The target was a TIGR02450 family Trp-rich protein from Alteromonadales, possibly a single domain of it. Its site was a patch of strands and loops mixing hydrophobic and charged side chains.

Target sequence: MTQKNVVNPKHLLHSKWTAQQVVKKQKHFIVVELIVDDDNVVQACDIEAVINQQRQRIDWRLLKDKTVWLPGWK

Starting antibody Fv: VH: QVQLVQSGAEVKKPGASVKVSCKASGYTFKNYYMSWVRQAPGQGLEWMGWILPYYGTTSYNQKLQGRVTMTTDTSTSTAYMELRSLRSDDTAVYYCARARYDLLGALDYWGQGTLVTVSS VL: DIVMTQSPDSLAVSLGERATINCKSSQSLLDSPLEINLLTWYQQKPGQPPKLLIYWASRRYSGVPDRFSGSGSGTDFTLTISSLQAEDVAVYYCQSGLDDLLTFGQGTKLEIK

The two are predicted to dock like this:
């Protein structure tokens, strides 16, 4: 049974996330930018690693994968 | 390149209201909390509250007794702070400051300040 | 409610000497999951708005000279200027970020002796 996180794009900006697998010492993340299409629908977001402020752009729906992401800083 | 430019000085009588503006440039306005901080003459800094323009969500210092309202206009990248029922002890320089929520509330850019004088 | 208390209220230090400013919070500022202290230092020169110096108790903001350093954890924090310069004359403020409530200390005035 695959469990998914509940992710609401209306509350996505500044949401806090913990990576299940730590890569490059990056464990805790925060959403710092939302990327919208021409119809103002959120398509992607920039997540920022707390440790070094490094940003990456992802499809926001990837945050639904509970095997990769936990909501909050844990 | 980030710049916060505030409206000019104001002289008000007790009981009036004041609305200070803060025009932002050089960054994505709606993505950052805007904080308001005041400083009475010769005194320290007092945080008044902040607003996130993206959602319009606010949080205020309860010591202001519900006299403050913060708003934004994202189309002009402008933040506003209105303080009602002014008293003489509201005389202060009022600052807007951009808050870095990713740095857990640090205020990295500040406006030049707006002197509000409340005198009978 | 959090109370931020600085000491001393003012100090005078000779050029090139070490200045030490203390900040104490009424509650721990350590965020357990992040292991980061939610403590920020600002510098305010006469007639100017404050400027960000140090965040997370010990991280220098971009462009801040190496002579500025922050230390401490929990409730007790220190700002140190290792070799005082004339341009460092200012009032210094600590600030808590606990519970998204930005509470300032009363300030410490630093002068040249």
């Amino acid at each position: 049974m695959t469990q998914k996180n509940v992710v609401n794009p209306k509350h996505l900006l500044h949401s806090k996330w913990t990576a299940q697998q730590v890569v490059k010492k990056q464990k805790h993340f925060i959403v710092v930018e939302l990327i919208v299409d021409d119809d103002n629908v959120v398509q992607a977001c920039d997540i920022e690693a707390v440790i070094n402020q490094q940003r990456q752009r992802i499809d926001w729906r990837l945050l639904k994968d509970k095997t990769v992401w936990l909501p909050g800083w844990k | 390149q980030v710049q916060l430019v505030q409206s000019g000085a104001e002289v008000k009588k007790p009981g009036a209201s004041v609305k200070v503006s803060c025009k932002a440039s050089g960054y994505t306005f709606k993505n950052y909390y805007m904080s308001w901080v005041r400083q009475a003459p010769g005194q320290g800094l007092e945080w008044m509250g902040w607003i996130l323009p993206y959602y319009g969500t606010t949080s205020y210092n309860q010591k202001l007794q519900g006299r403050v309202t913060m708003t934004t206009d994202t189309s002009t990248s402008t933040a506003y702070m209105e303080l009602r029922s002014l008293r003489s002890d509201d005389t202060a320089v009022y600052y807007c400051a951009r808050a870095r929520y990713d740095l857990l509330g640090a205020l990295d850019y500040w406006g030049q300040g707006t002197l509000v004088t409340v005198s009978s | 409610d959090i109370v931020m208390t600085q000491s001393p209220d003012s100090l005078a230090v000779s050029l090139g000497e070490r200045a030490t400013i203390n900040c104490k919070s009424s509650q721990s500022l350590l965020d357990s999951p992040l292991e980061i202290n939610l403590l920020t230092w600002y510098q305010q020169k006469p007639g100017q708005p404050p400027k960000l110096l140090i965040y997370w108790a010990s991280r220098r903001y971009s462009g801040v000279p190496d002579r500025f350093s922050g230390s401490g954890s929990g409730t007790d924090f220190t700002l140190t200027i290792s070799s005082l310069q004339a341009e460092d004359v200012a009032v210094y403020y600590c600030q808590s970020g606990l519970d998204d409530l930005l509470t300032f200390g009363q300030g410490t005035k630093l002068e040249i002796k």

Numbering is sequential along each chain; binder residues are marked VH or VL, and unmarked ones belong to the target. All structures and binding effects were model predictions, and experiments might show otherwise.

Initially, CDR-H1 and CDR-H2 lay against the stretch from Lys10 to His14. CDR-H3 reached across to Ile30, Glu48 and Gln53, while VL covered Val50 and Trp73.

## Round 1

Changing VL Asp31 to His was predicted to boost binding. The aspartate, in CDR-L1, had no stable contact, whereas the histidine grazed Trp73. A largely neutral ring may be a better neighbour for tryptophan than a carboxylate. This variant became the current lead.

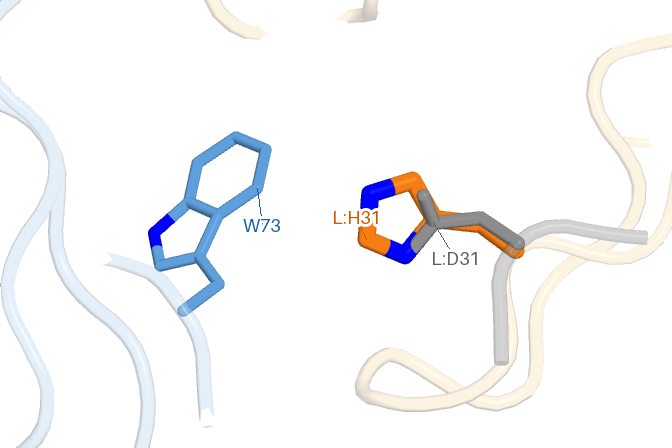
VL Asp31 to His beside Trp73, with the old side chain gray, the new one orange and target residues blue. These views use one predicted model apiece and draw its polar contacts as dashes; a bond that most other predictions lack is treated as absent in the text.

## Round 2

VH Asn31 to Ser, VH Ala99 to Leu and VL Ser32 to Lys together left predicted binding essentially unchanged. In CDR-H1, the serine kept the backbone hydrogen bond to His14 and added a bond to Glu33. VH Thr28 also engaged Glu33, and VH Tyr32 bonded to Arg55. However, VH Tyr101 lost its packing against Lys16 and VL Pro33 its packing against Lys74, perhaps offsetting the gains. The other substituted positions made no lasting contact, and nothing was carried forward.

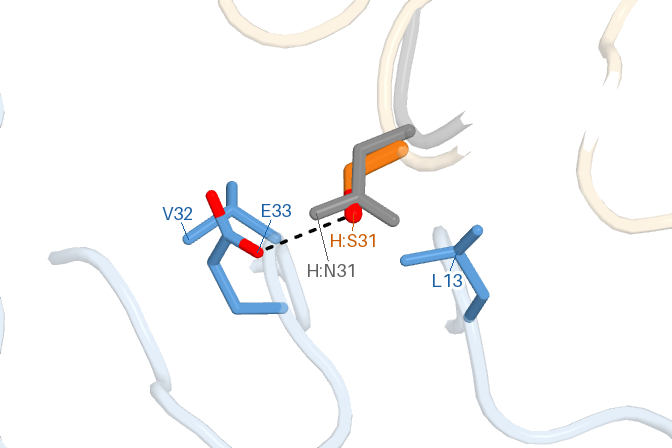
VH Asn31 to Ser near Leu13, Val32 and Glu33.

## Round 3

With VH Asn31 to Lys and VL His31 to Ile, the design was expected to be a much weaker binder. The old residues had met His14 and Trp73, respectively, but the variant could not be placed reliably on the target. Lysine may have been too long for its position, though either substitution could have been responsible.

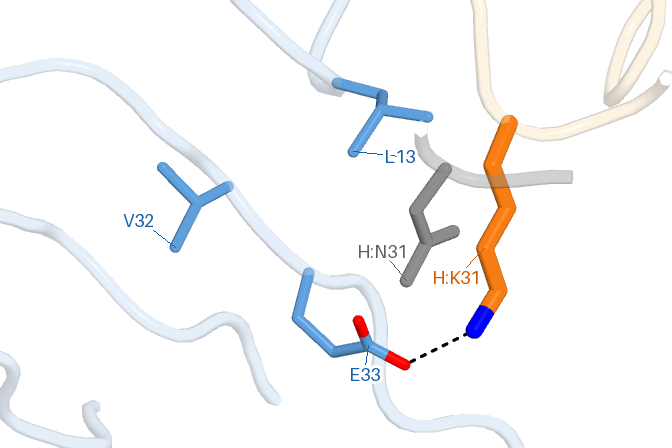
VH Asn31 to Lys near Leu13, Val32 and Glu33.

## Round 4

Combining VH Arg100 to Ser, VH Asp102 to Trp and VL Arg59 to Leu was predicted to diminish binding sharply. In CDR-H3, VH Arg100 had sat near Arg55 and VH Asp102 against Glu48, both like-charge pairings. VL Arg59, in CDR-L2, had hydrogen-bonded to the Ile51 backbone. No dependable binding pose emerged. Any relief of repulsion may have been outweighed by tryptophan's bulk or the loss of either arginine.

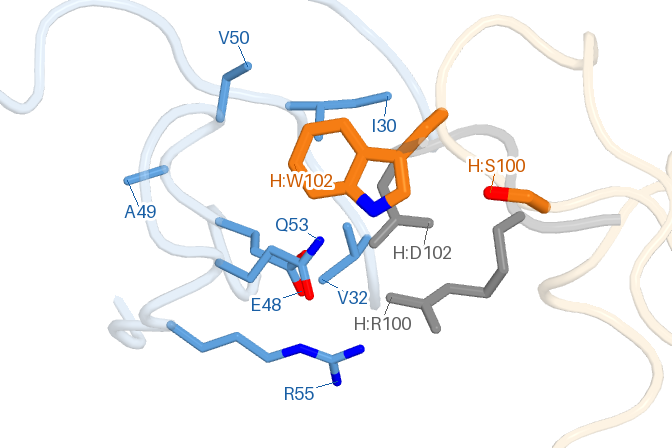
VH Asp102 to Trp and VH Arg100 to Ser near Ile30, Glu48, Gln53 and Arg55.

## Round 5

VH Tyr55 to Glu made predicted binding far weaker. This CDR-H2 tyrosine had hydrogen-bonded to the backbone of Lys10, Leu12 and Leu13 and packed against Lys10, His11 and Leu13. With glutamate, the binder's placement was uncertain. A carboxylate offers neither a flat ring nor a hydrogen-bond donor, and the target's loop probably needed that combination.

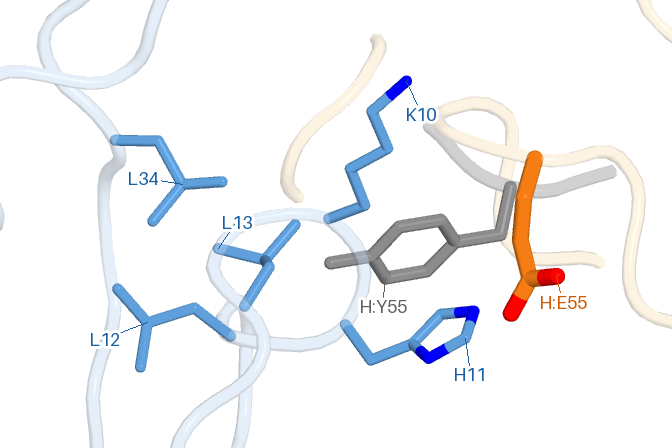
VH Tyr55 to Glu, overlaid on the earlier design's pose, with Lys10, His11, Leu12 and Leu13.

## Round 6

VH Asn31 to Ser, VH Ala99 to Leu and VL Leu101 to Ile were together predicted to boost binding. As in round 2, VH Ser31 and VH Thr28 bonded to Glu33 and VH Tyr32 to Arg55, while packing against Lys16 and Lys74 was lost. Neither VH Leu99 nor VL Ile101, in CDR-L3, held a target contact. The contacts therefore did not explain the difference from round 2, which could reflect adding VL Ile101 or omitting VL Lys32. All three substitutions entered the current lead.

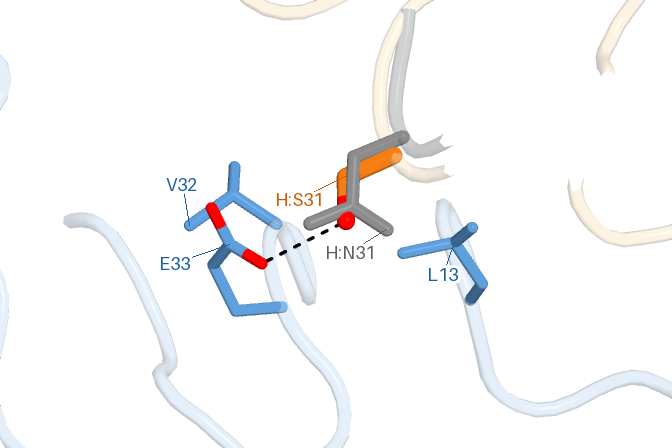
VH Asn31 to Ser shown with Leu13, Val32 and Glu33.

## Round 7

Predicted binding was much weaker after VH Ser31 to Asn, VH Tyr32 to His and VH Leu52 to Thr. The asparagine rested against Glu33 without bonding to it, and VH Thr28 lost that residue too. The histidine dropped the bond to Arg55, and the threonine, in CDR-H2, gave up leucine's packing against Leu13 and His14. Both were probably too short to reach their partners. VH Tyr55 shifted a backbone bond from Lys10 to His11 and VH Tyr101 regained Lys16, apparently without compensating.

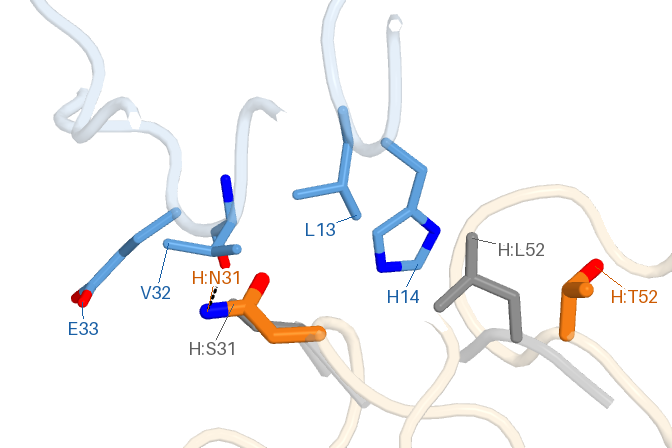
VH Ser31 to Asn and VH Leu52 to Thr near Leu13, His14 and Glu33.

## Round 8

The variant with VH Asp102 to Gln and VH Leu103 to Phe was expected to be a weaker binder. Glutamine still lay against Glu48, now without the like charge, and VH Tyr101 gained packing and a hydrogen bond with Lys16. Phenylalanine, however, only brushed Gln53, where leucine had packed. The rigid ring may have fitted poorly, but its effect could not be separated from the glutamine's.

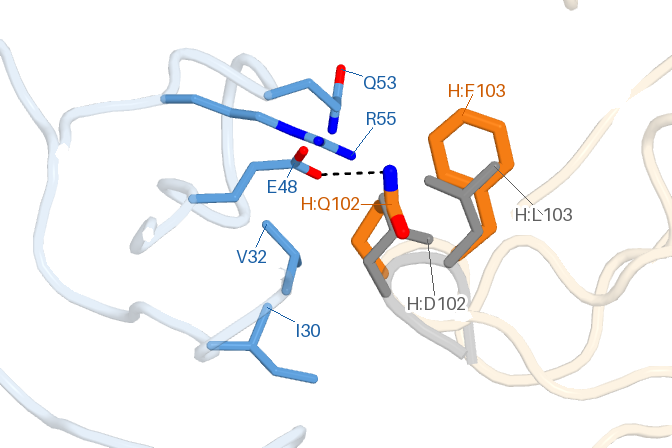
VH Asp102 to Gln and VH Leu103 to Phe near Glu48, Gln53 and Arg55.

## Round 9

VL Pro33 to Met with VL Tyr55 to Leu was predicted to diminish binding. Methionine kept proline's contact with Trp73 and reached Lys74, while the framework leucine lost tyrosine's faint touch on Gln53. New contacts formed elsewhere with Lys16, Val32 and Gln53, but VL His31 no longer packed against Trp73. Proline's rigidity may have helped hold CDR-L1 in place, or the tyrosine may have supported nearby loops.

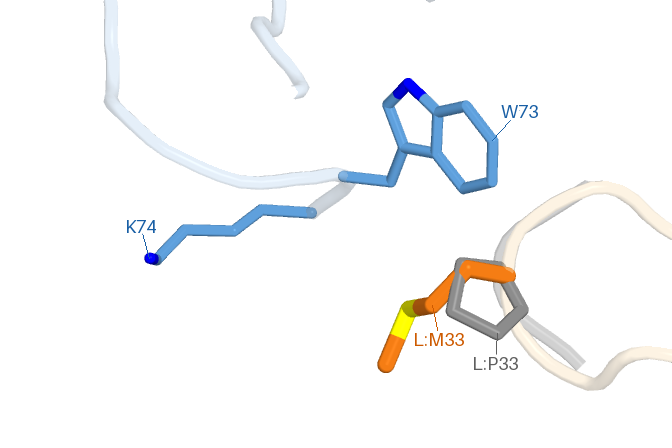
VL Pro33 to Met beside Trp73 and Lys74.

## Round 10

Reverting VH Ser31 to Asn on its own gave weaker predicted binding. The backbone bond to His14 survived, but the hydrogen bond to Glu33 became simple packing, and VH Thr28 stopped packing against Glu33. This isolated serine's contribution: its short hydroxyl side chain seemed better placed than the longer amide to meet the carboxylate.

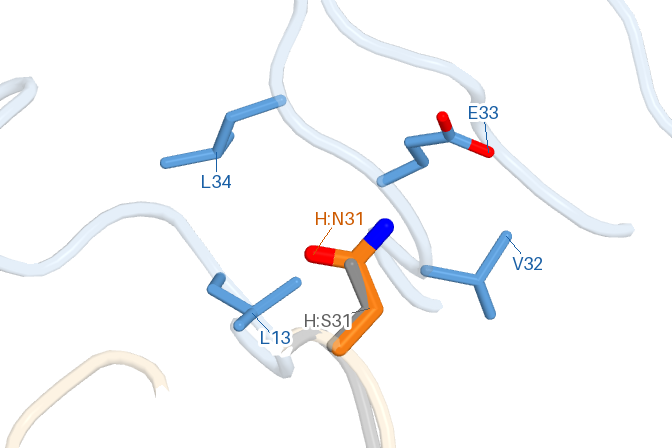
VH Ser31 to Asn near Leu13, Val32, Glu33 and Leu34.

## Round 11

VH Arg100 to Met was predicted to diminish binding greatly. The like-charge pairing with Arg55 disappeared, yet methionine only skimmed Gln53. VH Tyr101 also came away from Ile30, and VH Leu103 from Gln53. These neighbouring losses suggested that the arginine helped shape CDR-H3, a role that would also fit round 4.

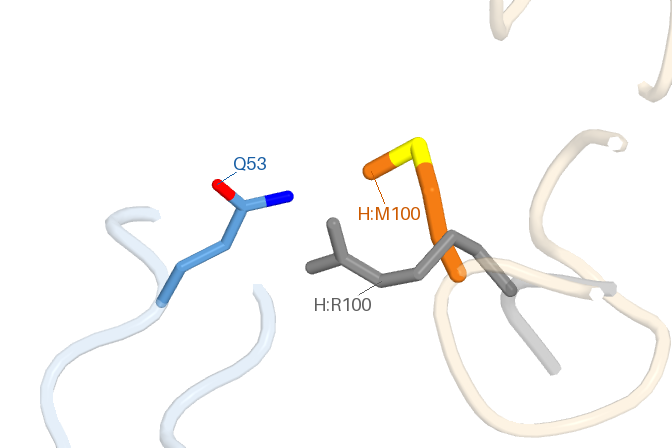
VH Arg100 to Met beside Gln53.

## Round 12

Together, VH Tyr55 to Asp, VH Tyr101 to Phe and VH Asp102 to Ile yielded a design expected to be a far weaker binder. The old residues had contacted the Lys10 loop, His14 and Ile30, and Glu48, respectively; the variant had no trustworthy pose. Given round 5, another acid replacing VH Tyr55 was a plausible cause, leaving the CDR-H3 changes hard to judge.

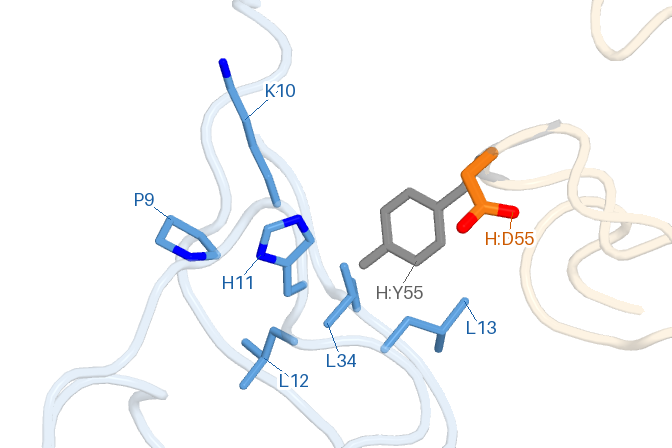
VH Tyr55 to Asp near Pro9, Lys10, His11, Leu12 and Leu13.

## Round 13

After VH Ser31 to Arg and VH Leu52 to Tyr, predicted binding was far weaker. Serine had bonded to His14 and Glu33, and leucine had nestled against Leu13 and His14. The new contacts could not be established. Although arginine could in principle pair with Glu33, both replacements were larger and may have crowded the interface.

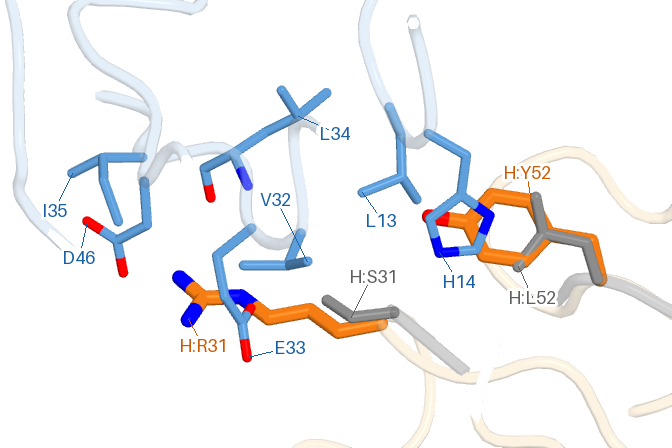
VH Ser31 to Arg and VH Leu52 to Tyr, overlaid on the earlier design's pose, with Leu13, His14 and Glu33.

## Round 14

Pairing VH Leu52 to Thr with VH Asp102 to Gly was predicted to diminish binding severely. The variant lacked a convincing pose. Threonine probably forfeited the packing against Leu13 and His14, as in round 7, while glycine removed the side chain that had met Glu48 and may have loosened CDR-H3.

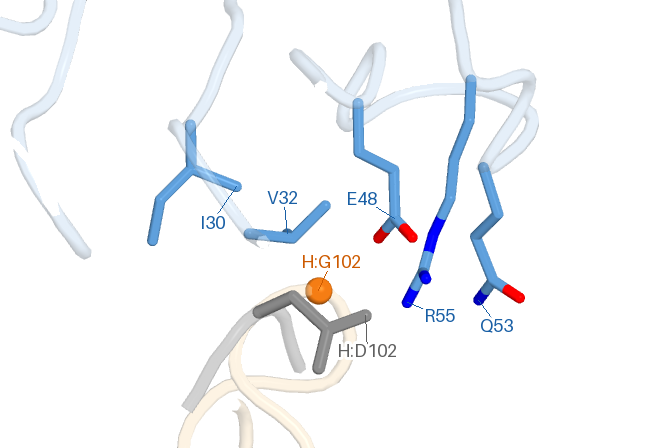
VH Asp102 to Gly near Ile30, Val32, Glu48 and Arg55.

## Round 15

VH Ser31 to Asn plus VL His31 to Glu produced weaker predicted binding. The serine's bond to Glu33 was again lost, and glutamate did not keep histidine's packing against Trp73. VH Asp102 picked up Val32, and VL Pro33 regained Lys74. A cost from the acid would fit round 1, but the asparagine alone had already been unfavorable.

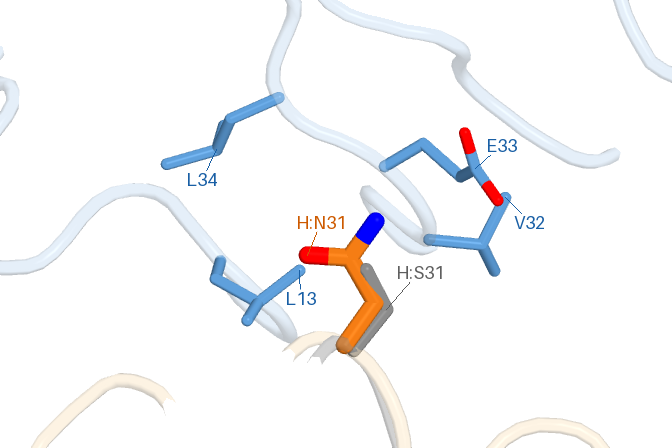
VH Ser31 to Asn shown with Leu13, Val32, Glu33 and Leu34.

## Round 16

VH Ala106 to Leu and VL Leu98 to Lys were together predicted to boost binding. Neither position, in CDR-H3 and CDR-L3 respectively, held a target contact before or after, but VH Tyr101 recovered its packing against Lys16. The benefit may have been indirect, through loop positioning, and could not be assigned to either substitution. Both were kept.

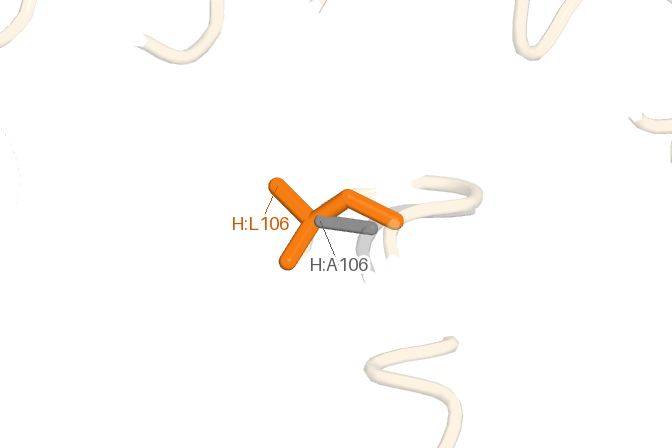
VH Ala106 to Leu, with no target residue close enough to be drawn.

## The final design and the target's preferences

The round 16 design was the best overall, with a confidently modelled interface and far stronger predicted binding than the start. It carried VH Ser31, VH Leu99, VH Leu106, VL His31, VL Lys98 and VL Ile101.

Final sequence: VH: QVQLVQSGAEVKKPGASVKVSCKASGYTFKSYYMSWVRQAPGQGLEWMGWILPYYGTTSYNQKLQGRVTMTTDTSTSTAYMELRSLRSDDTAVYYCARLRYDLLGLLDYWGQGTLVTVSS VL: DIVMTQSPDSLAVSLGERATINCKSSQSLLHSPLEINLLTWYQQKPGQPPKLLIYWASRRYSGVPDRFSGSGSGTDFTLTISSLQAEDVAVYYCQSGKDDILTFGQGTKLEIK

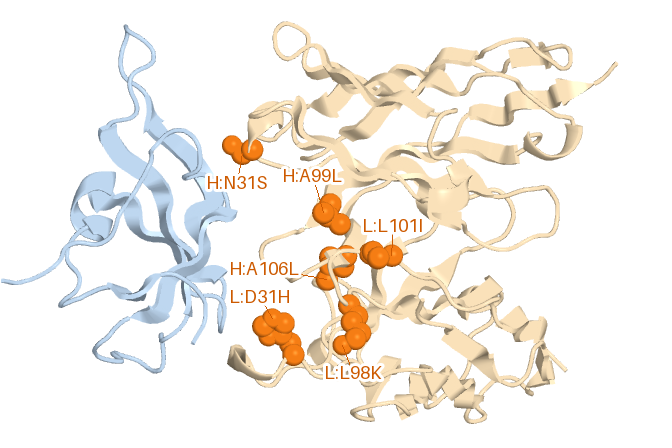
The final complex, with the target pale blue, the binder pale orange and side chains differing from the start as orange spheres.

The predictions favored a hydrogen-bonding aromatic, VH Tyr55, against the Lys10 to Leu13 loop, and a small hydroxyl, VH Ser31, facing Glu33. They favored VH Arg100 despite nearby Arg55, and VL His31 over aspartate beside Trp73. Less certainly, since these were changed only in combinations, they supported a medium-sized hydrophobe at VH 52 against Leu13 and His14, VH Tyr32 at Arg55, VH Tyr101 across His14, Lys16 and Ile30, VH Leu103 at Gln53 and VL Pro33 at Trp73.

The predictions argued against acids at VH 55 and, more tentatively, long basic side chains at VH 31. Removing like charges from CDR-H3 was also no easy gain: every variant that replaced VH Arg100 or VH Asp102 was expected to bind more weakly.